The target is sugar fermentation stimulation protein B: MESKLIDWHPADIIAGLRKKGTSMAAESRRNGLSSSTQANALTRPWPKGELIIAKALGTEPWVIWPSRYHDPRTHEFIDRTRLMRARNKDKQNVE

The starting binder is a nanobody: QVQLVETGGGLVQPGGSLRLSCTASGFWDKSMLERWVRQAPGKGLEWLSGIWISNDIRTYADSVKGRFTISRDNAKNTLYLQMNSLQPDDTAVYFCAALMKHIRIMRPRFNNYEYWGQGTQVTVSS

In silico complex, binder last:
């Protein structure tokens, strides 16, 4: 079976955020960014911004942008957010 | 496991209409976003339309806006694509995709998975 490496269209991403009562601008501000910054995730790879959007939509970044999370030749999965998760766990061990 | 099956493809003359259906089987707790995507011969995948189920928010590619209508029968758990004014360049394999939530599957952060059908052929030809 041929791999289905097609990213979600921005229209579905924006509609999904609106369904959740938020927006690209609102998610930027909620995460300490300028109102226009989050939209950069729609046009170019940016794991932190992708994770913010995916969390707001209730899914994973590689579901929304499979092309950014798979090797284009081998189709092997690449979790580009893995370092951020490991770093967060280290910080959460502070008691 | 979840399987999606598209039906309703076939041969149609230019200007004609077809209605595609997509039915899911298997176990999931709810469907969230469903989409239609096509692949013309020798081309890449082209997104056509999406629907967010809970708020019935529907989206369309400019290339099909006004000719194609996405809809869903929630009682039958069936997604539809009504295609009108079909032209030869609409010839393609048409796929449905669905983001489905599985409450019992927990990891890494969310239990949502995307599934694809095997596709149905639409041919628009004299």
């Amino acid at each position: 079976m041929e791999s289905k490496l097609i990213d979600w269209h921005p229209a579905d991403i924006i509609a999904g955020l609106r369904k959740k009562g938020t927006s690209m601008a609102a998610e930027s501000r909620r995460n300490g960014l300028s109102s226009s910054t989050q939209a950069n995730a729609l046009t170019r790879p940016w794991p932190k911004g992708e994770l913010i959007i995916a969390k707001a939509l209730g899914t994973e970044p590689w579901v929304i942008w499979p092309s950014r999370y798979h090797d284009p030749r081998t189709h092997e999965f690449i979790d580009r957010t893995r370092l951020m998760r490991a770093r967060n766990k280290d910080k959460q061990n502070v008691e | 496991q979840v399987q999606l099956v598209e039906t309703g493809g076939g041969l149609v003359q230019p200007g004609g209409s077809l209605r595609l259906s997509c039915t899911a089987s298997g176990f999931w707790d709810k469907s969230m976003l469903e989409r239609w995507v096509r692949q013309a011969p020798g081309k890449g995948l082209e997104w056509l339309s999406g629907i967010w189920i809970s708020n019935d928010i529907r989206t369309y590619a400019d290339s099909v806006k006004g000719r194609f209508t996405i809809s869903r029968d929630n009682a039958k758990n069936t997604l539809y694509l009504q295609m009108n004014s079909l032209q030869p360049d609409d010839t393609a394999v048409y796929f449905c995709a669905a983001l489905m939530k599985h409450i019992r599957i927990m990891r890494p952060r969310f239990n949502n998975y995307e599934y694809w059908g095997q596709g149905t052929q639409v041919t628009v030809s004299s």

Numbering is sequential along each chain rather than by an antibody scheme. Every structure and binding outcome here is computed, not measured.

The starting site centres on target Trp8 and Asp12. Binder Leu33, Arg35 and Leu99 surround the tryptophan, while binder Trp47, Trp52 and Thr59 hydrogen-bond to the aspartate. The framework covers target Lys4 and Ile6, and CDR3 reaches target Lys55, Gly58 and Thr59. Each binder mutant is built on and compared with the template, the best design so far.

## Mutant 1

Arg35His + Thr59Phe + Arg109Met + Asn112Tyr spans all three CDRs. Binder Arg35 rests on target Trp8, Thr59 hydrogen-bonds to target Asp12, Arg109 grazes target Lys55 and Glu60, and Asn112 bonds to the target's Gly58 backbone. The set is predicted to impair binding severely. No reliable pose emerges, perhaps because bulky rings replace small hydrogen-bonding groups.

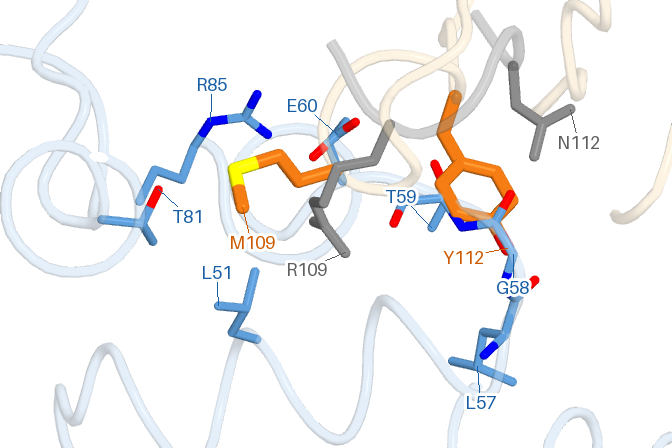
Arg109Met + Asn112Tyr near target Gly58 and Glu60, with old side chains gray, new ones orange and target residues blue. Each close-up shows one of several predicted models, with close polar atoms joined by dashes; some don't hold up in repeat predictions, and the text doesn't count them.

## Mutant 2

In Leu33Asn + Arg109Lys + Phe110Met, the original leucine lies against target Trp8 and Asp12, and the phenylalanine against target Lys55, Gly58 and Thr59. Predicted binding is greatly impaired, and the binder cannot be placed with confidence. Polar asparagine may cover the target's indole poorly.

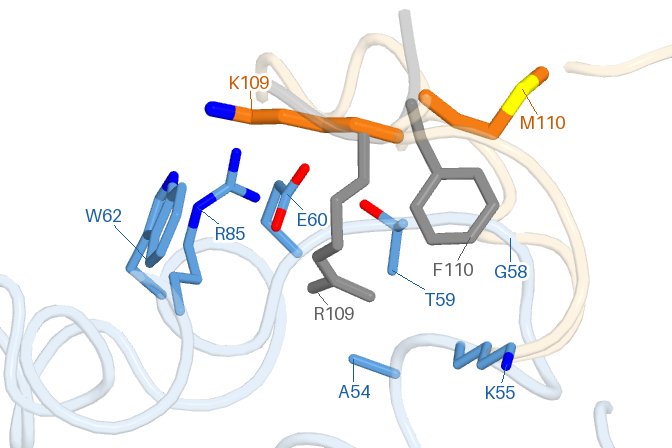
Arg109Lys + Phe110Met beside target Lys55, Gly58 and Thr59.

## Mutant 3

Thr59Ile + Pro108Gly + Asn112Thr replaces hydrogen-bond partners of target Asp12 and Gly58, along with a proline that has no lasting contact. It is predicted to impair binding heavily, leaving the pose unresolved. Isoleucine lacks threonine's hydroxyl, and glycine could loosen CDR3.

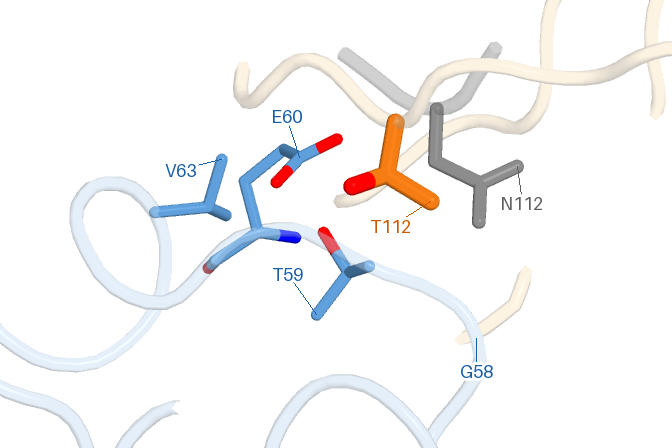
Asn112Thr with target Gly58, Thr59 and Glu60.

## Mutant 4

Trp52Tyr + Ser54Tyr + Asn55Leu lies within CDR2. Binder Trp52 covers target Trp8, Ala15, Gly16 and Lys19 and bonds to the Asp12 backbone; the serine and asparagine sit by that same lysine. A large impairment of binding is predicted, with no dependable pose. Tyrosine probably cannot match the indole's reach along the helix.

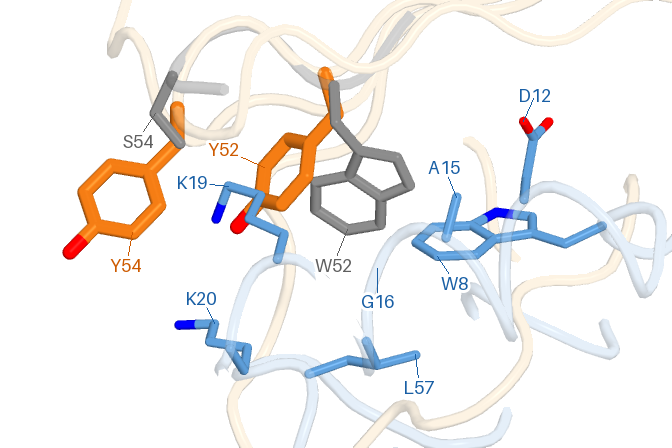
Trp52Tyr + Ser54Tyr near target Asp12, Gly16 and Lys19.

## Mutant 5

Arg35Met + Trp52Tyr + Ile57Ala + Phe110Ser alters residues touching target Trp8, Gly16, Ala15 and Lys55, respectively. Together they are predicted to impair binding sharply. The new contacts are uncertain, but smaller side chains would plausibly bury less surface.

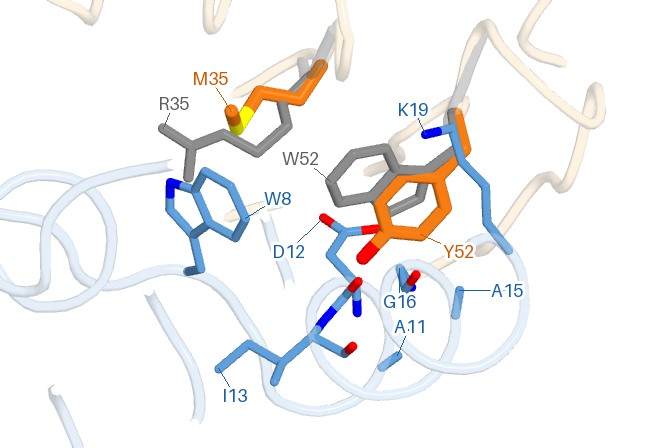
Trp52Tyr + Arg35Met around target Trp8 and Asp12.

## Mutant 6

Gly50Tyr + Ile57Trp + Arg109Asp + Asn112Gln enlarges residues beside target Asp12, Ala15 and Gly58 and reverses a charge near target Glu60. Modelled binding is strongly impaired, and no clear pose results. The added rings may crowd the target helix.

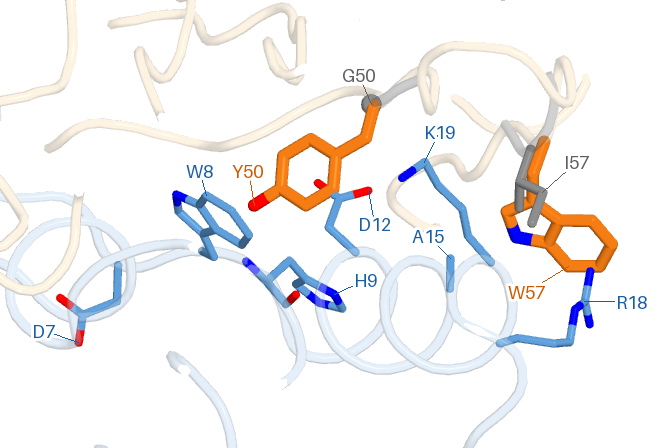
Ile57Trp + Gly50Tyr facing target Asp12, Ala15 and Lys19.

## Mutant 7

Trp52Ser + Met106Pro + Arg109Pro + Phe110Tyr changes the indole on the target helix, two CDR3 residues with little or no contact, and the ring on target Lys55. This is predicted to impair binding, though less than the preceding mutants. Losing the indole is a likely cost, but without a reliable pose the milder result goes unexplained.

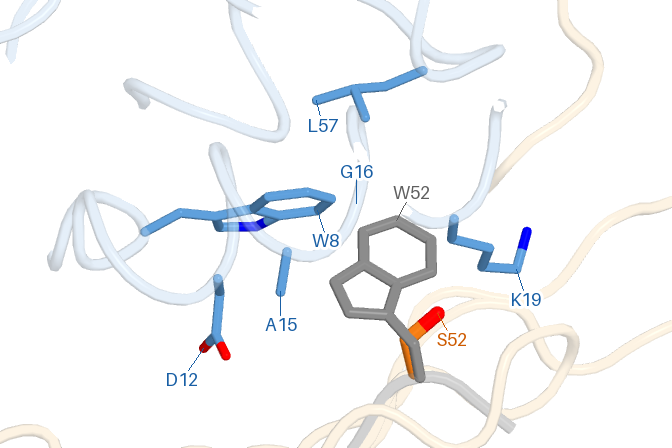
Trp52Ser opposite target Trp8, Asp12 and Gly16.

## Mutant 8

In Trp52Tyr + Ile57Asp + Arg109Leu + Phe110Leu, the outgoing CDR2 residues share target Ala15, and the CDR3 pair lies by target Lys55. The mutant is predicted to impair binding greatly. Its placement is doubtful; a smaller ring and a new charge may suit the helix's nonpolar patch poorly.

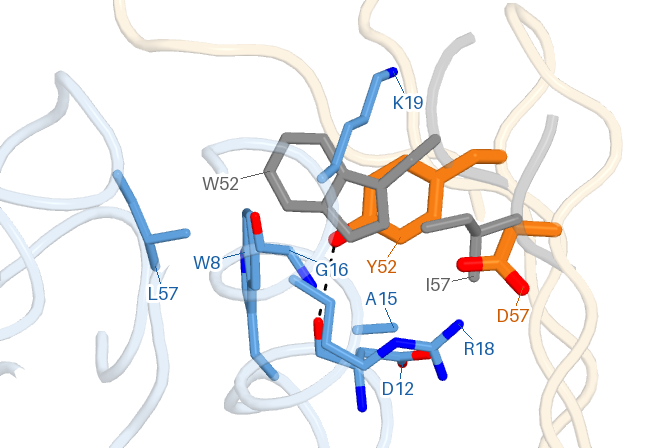
Trp52Tyr + Ile57Asp near target Ala15, Arg18 and Lys19.

## Mutant 9

Leu99Thr + Arg109Tyr + Phe110Val is confined to CDR3. The leucine contacts target Trp8, the arginine skims target Lys55 and Glu60, and the phenylalanine covers target Lys55, Gly58 and Thr59. The combination is predicted to improve binding greatly and becomes the template.

The pose shifts. Binder Thr99 stays on target Trp8, Tyr109 brushes target His70 and His75, and Val110 settles against target Ser3, Leu5 and His70. Elsewhere, binder Trp52 gains packing on target Asp12, Pro108 meets target Phe77, and Tyr113 bonds to the target's Trp62 backbone. Smaller side chains at binder positions 99 and 110 may let CDR3 reseat, though no mutation can be credited alone.

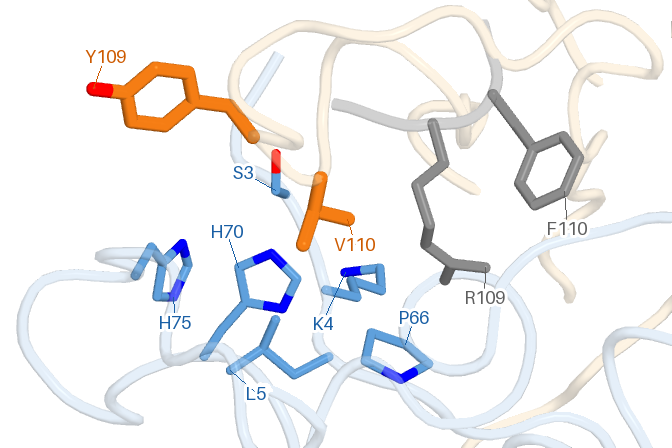
Phe110Val + Arg109Tyr with target Ser3, Leu5, His70 and His75.

## Mutant 10

Trp52Ser + Pro108Asn + Tyr113Phe removes the helix-covering indole from the new template. Here binder Pro108 rests on target Trp62 and Phe77, while Tyr113 hydrogen-bonds to target His70 and the Trp62 backbone. Predicted binding is severely impaired, with no settled pose, possibly because CDR2 and CDR3 lose their holds together.

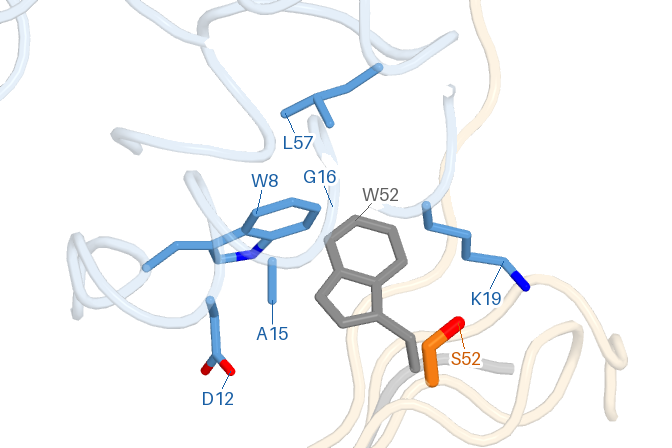
Trp52Ser beside target Trp8, Asp12 and Lys19.

## Mutant 11

Thr59His + Ile103Met + Tyr113Ser replaces a partner of target Asp12 and two residues lying on target Val63. It is predicted to impair binding heavily. No trustworthy pose remains, and serine is probably too short to fill the tyrosine's place.

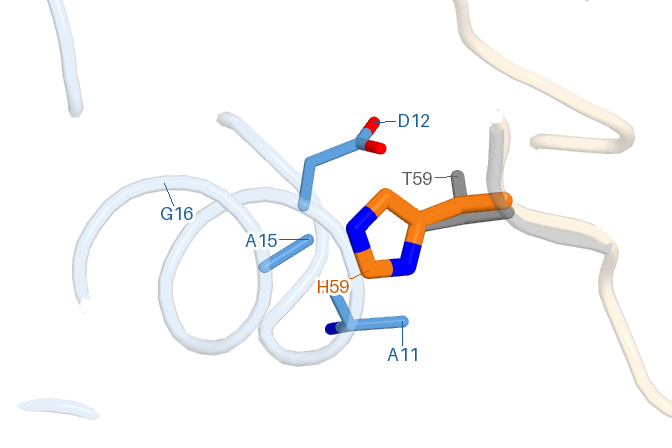
Thr59His next to target Ala11 and Asp12.

## Mutant 12

For Ile53Val + Ile57Leu + Pro108Leu + Tyr113Asn, binder Ile53 has no consistent partner, Ile57 touches target Lys19, and the proline and tyrosine share target Trp62. A large impairment of binding is predicted.

Binder Leu57 contacts target Ala15, Leu108 holds no steady contact, and Asn113 only grazes target Val63. Binder Tyr109 picks up target Trp62, apparently too little to offset the lost CDR3 packing.

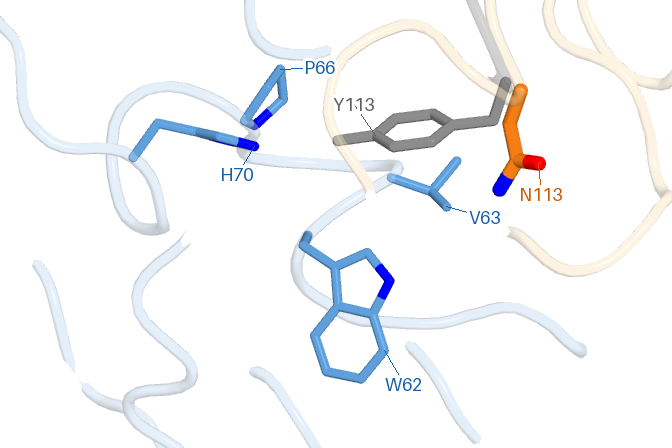
Tyr113Asn among target Trp62, Val63, Pro66 and His70.

## Mutant 13

Arg35Lys + Pro108Met + Asn111Tyr + Tyr113Asn changes the same pair on target Trp62, an arginine now only brushing target Trp8 and its neighbours, and an asparagine skimming target Ser3. These mutations are predicted to impair binding strongly. The pose is uncertain, but loss of the proline and tyrosine rings is again a plausible cause.

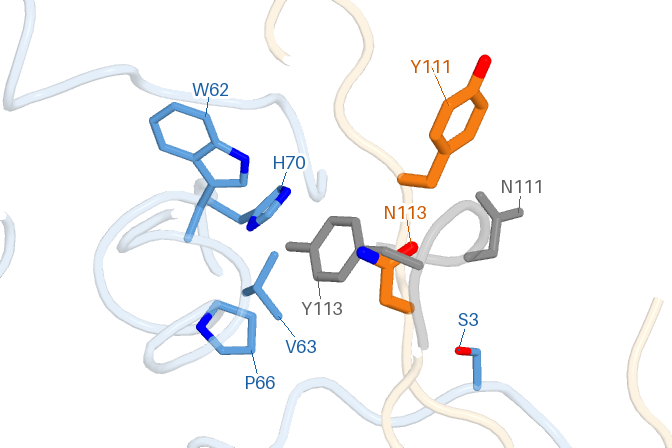
Tyr113Asn + Asn111Tyr with target Ser3, Trp62 and His70.

## Mutant 14

In Arg35Phe + Thr59Tyr + Tyr109Asn + Val110Met, the firmer existing contacts are the threonine's with target Ala11 and Asp12 and the valine's with target Ser3, Leu5 and His70. Computed binding is greatly impaired, without a credible pose. As with the other replacements of binder Thr59, losing a small, well-placed hydroxyl may contribute.

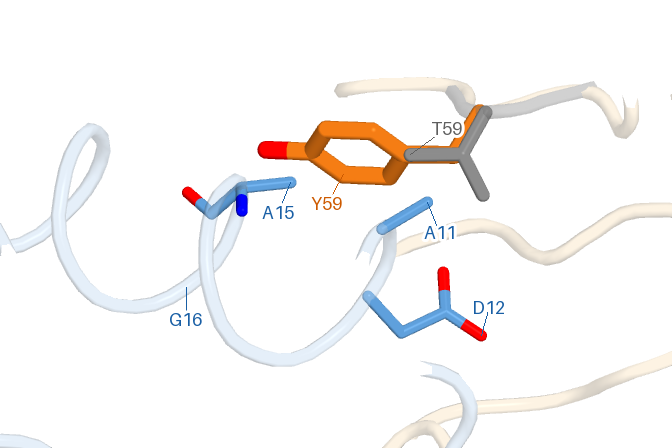
Thr59Tyr near target Ala11, Asp12 and Ala15.

## Mutant 15

Gly50Tyr + Asn111Gly + Tyr113Phe alters light contacts with target Asp12 and Ser3, plus the tyrosine bonded to target His70. The set is predicted to impair binding sharply, and its contacts cannot be assigned. Crowding at binder position 50 or the missing hydroxyl at 113 could be responsible.

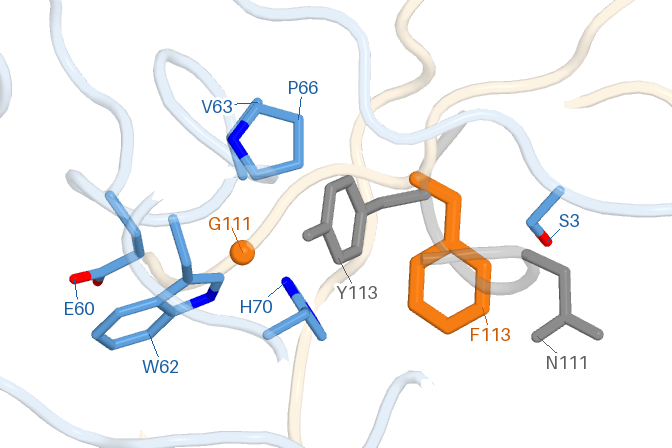
Tyr113Phe + Asn111Gly beside target Ser3, Trp62 and His70.

## Mutant 16

Tyr109Arg + Val110Leu + Glu114Gln + Tyr115Met restores the starting arginine at a position grazing target His70 and His75. Binder Val110 sits on target Ser3, Leu5 and His70, Glu114 just reaches target Lys4 and Ile6, and Tyr115 has no regular contact. The mutant is predicted to improve binding and becomes the template.

Binder Leu110 contacts target Leu5, His70 and His75, and Gln114 hydrogen-bonds to the target's Ile6 backbone. Binder Arg109 and Met115 make little or no contact, and Tyr113 loses its bond to target Trp62. The gain may reflect leucine's longer reach and glutamine's amide, which can donate a hydrogen bond where glutamate cannot.

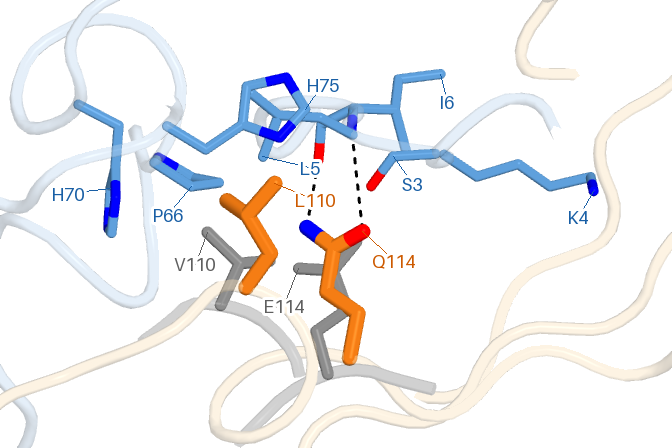
Val110Leu + Glu114Gln with target Leu5, Ile6, His70 and His75.

## The resulting design

Mutant 16 is the best design overall: QVQLVETGGGLVQPGGSLRLSCTASGFWDKSMLERWVRQAPGKGLEWLSGIWISNDIRTYADSVKGRFTISRDNAKNTLYLQMNSLQPDDTAVYFCAATMKHIRIMRPRLNNYQMWGQGTQVTVSS

It differs from the start by Leu99Thr + Phe110Leu + Glu114Gln + Tyr115Met, which together are predicted to improve binding greatly. Confidence in the modelled interface is moderate.

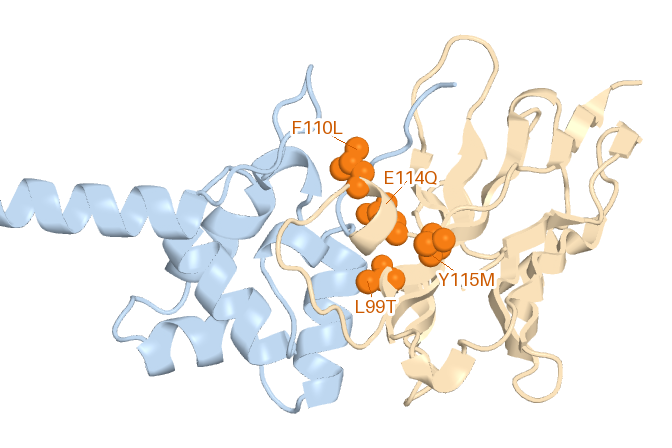
The whole complex, with the target pale blue, the binder pale orange and side chains that differ from the start as orange spheres.

## What the target wants

Around target Trp8 and Asp12, the predictions favor broad packing combined with hydrogen bonds: binder tryptophans at 47 and 52, leucine at 33, and small hydroxyl side chains at 59 and 99. Hydrophobic framework residues cover target Lys4 and Ile6, supported by an amide at binder position 114.

In CDR3, they favor proline at 108 against target Trp62 and Phe77, a branched aliphatic residue at 110 against target Leu5 and His70, and tyrosine at 113, packing on target Trp62, Val63 and Pro66 and bonding to His70.

They disfavor sets that shrink binder Trp52, replace binder Thr59, Pro108 or Tyr113, or put tyrosine at binder Gly50. Every mutant combines several mutations, so these preferences at single positions remain inferences.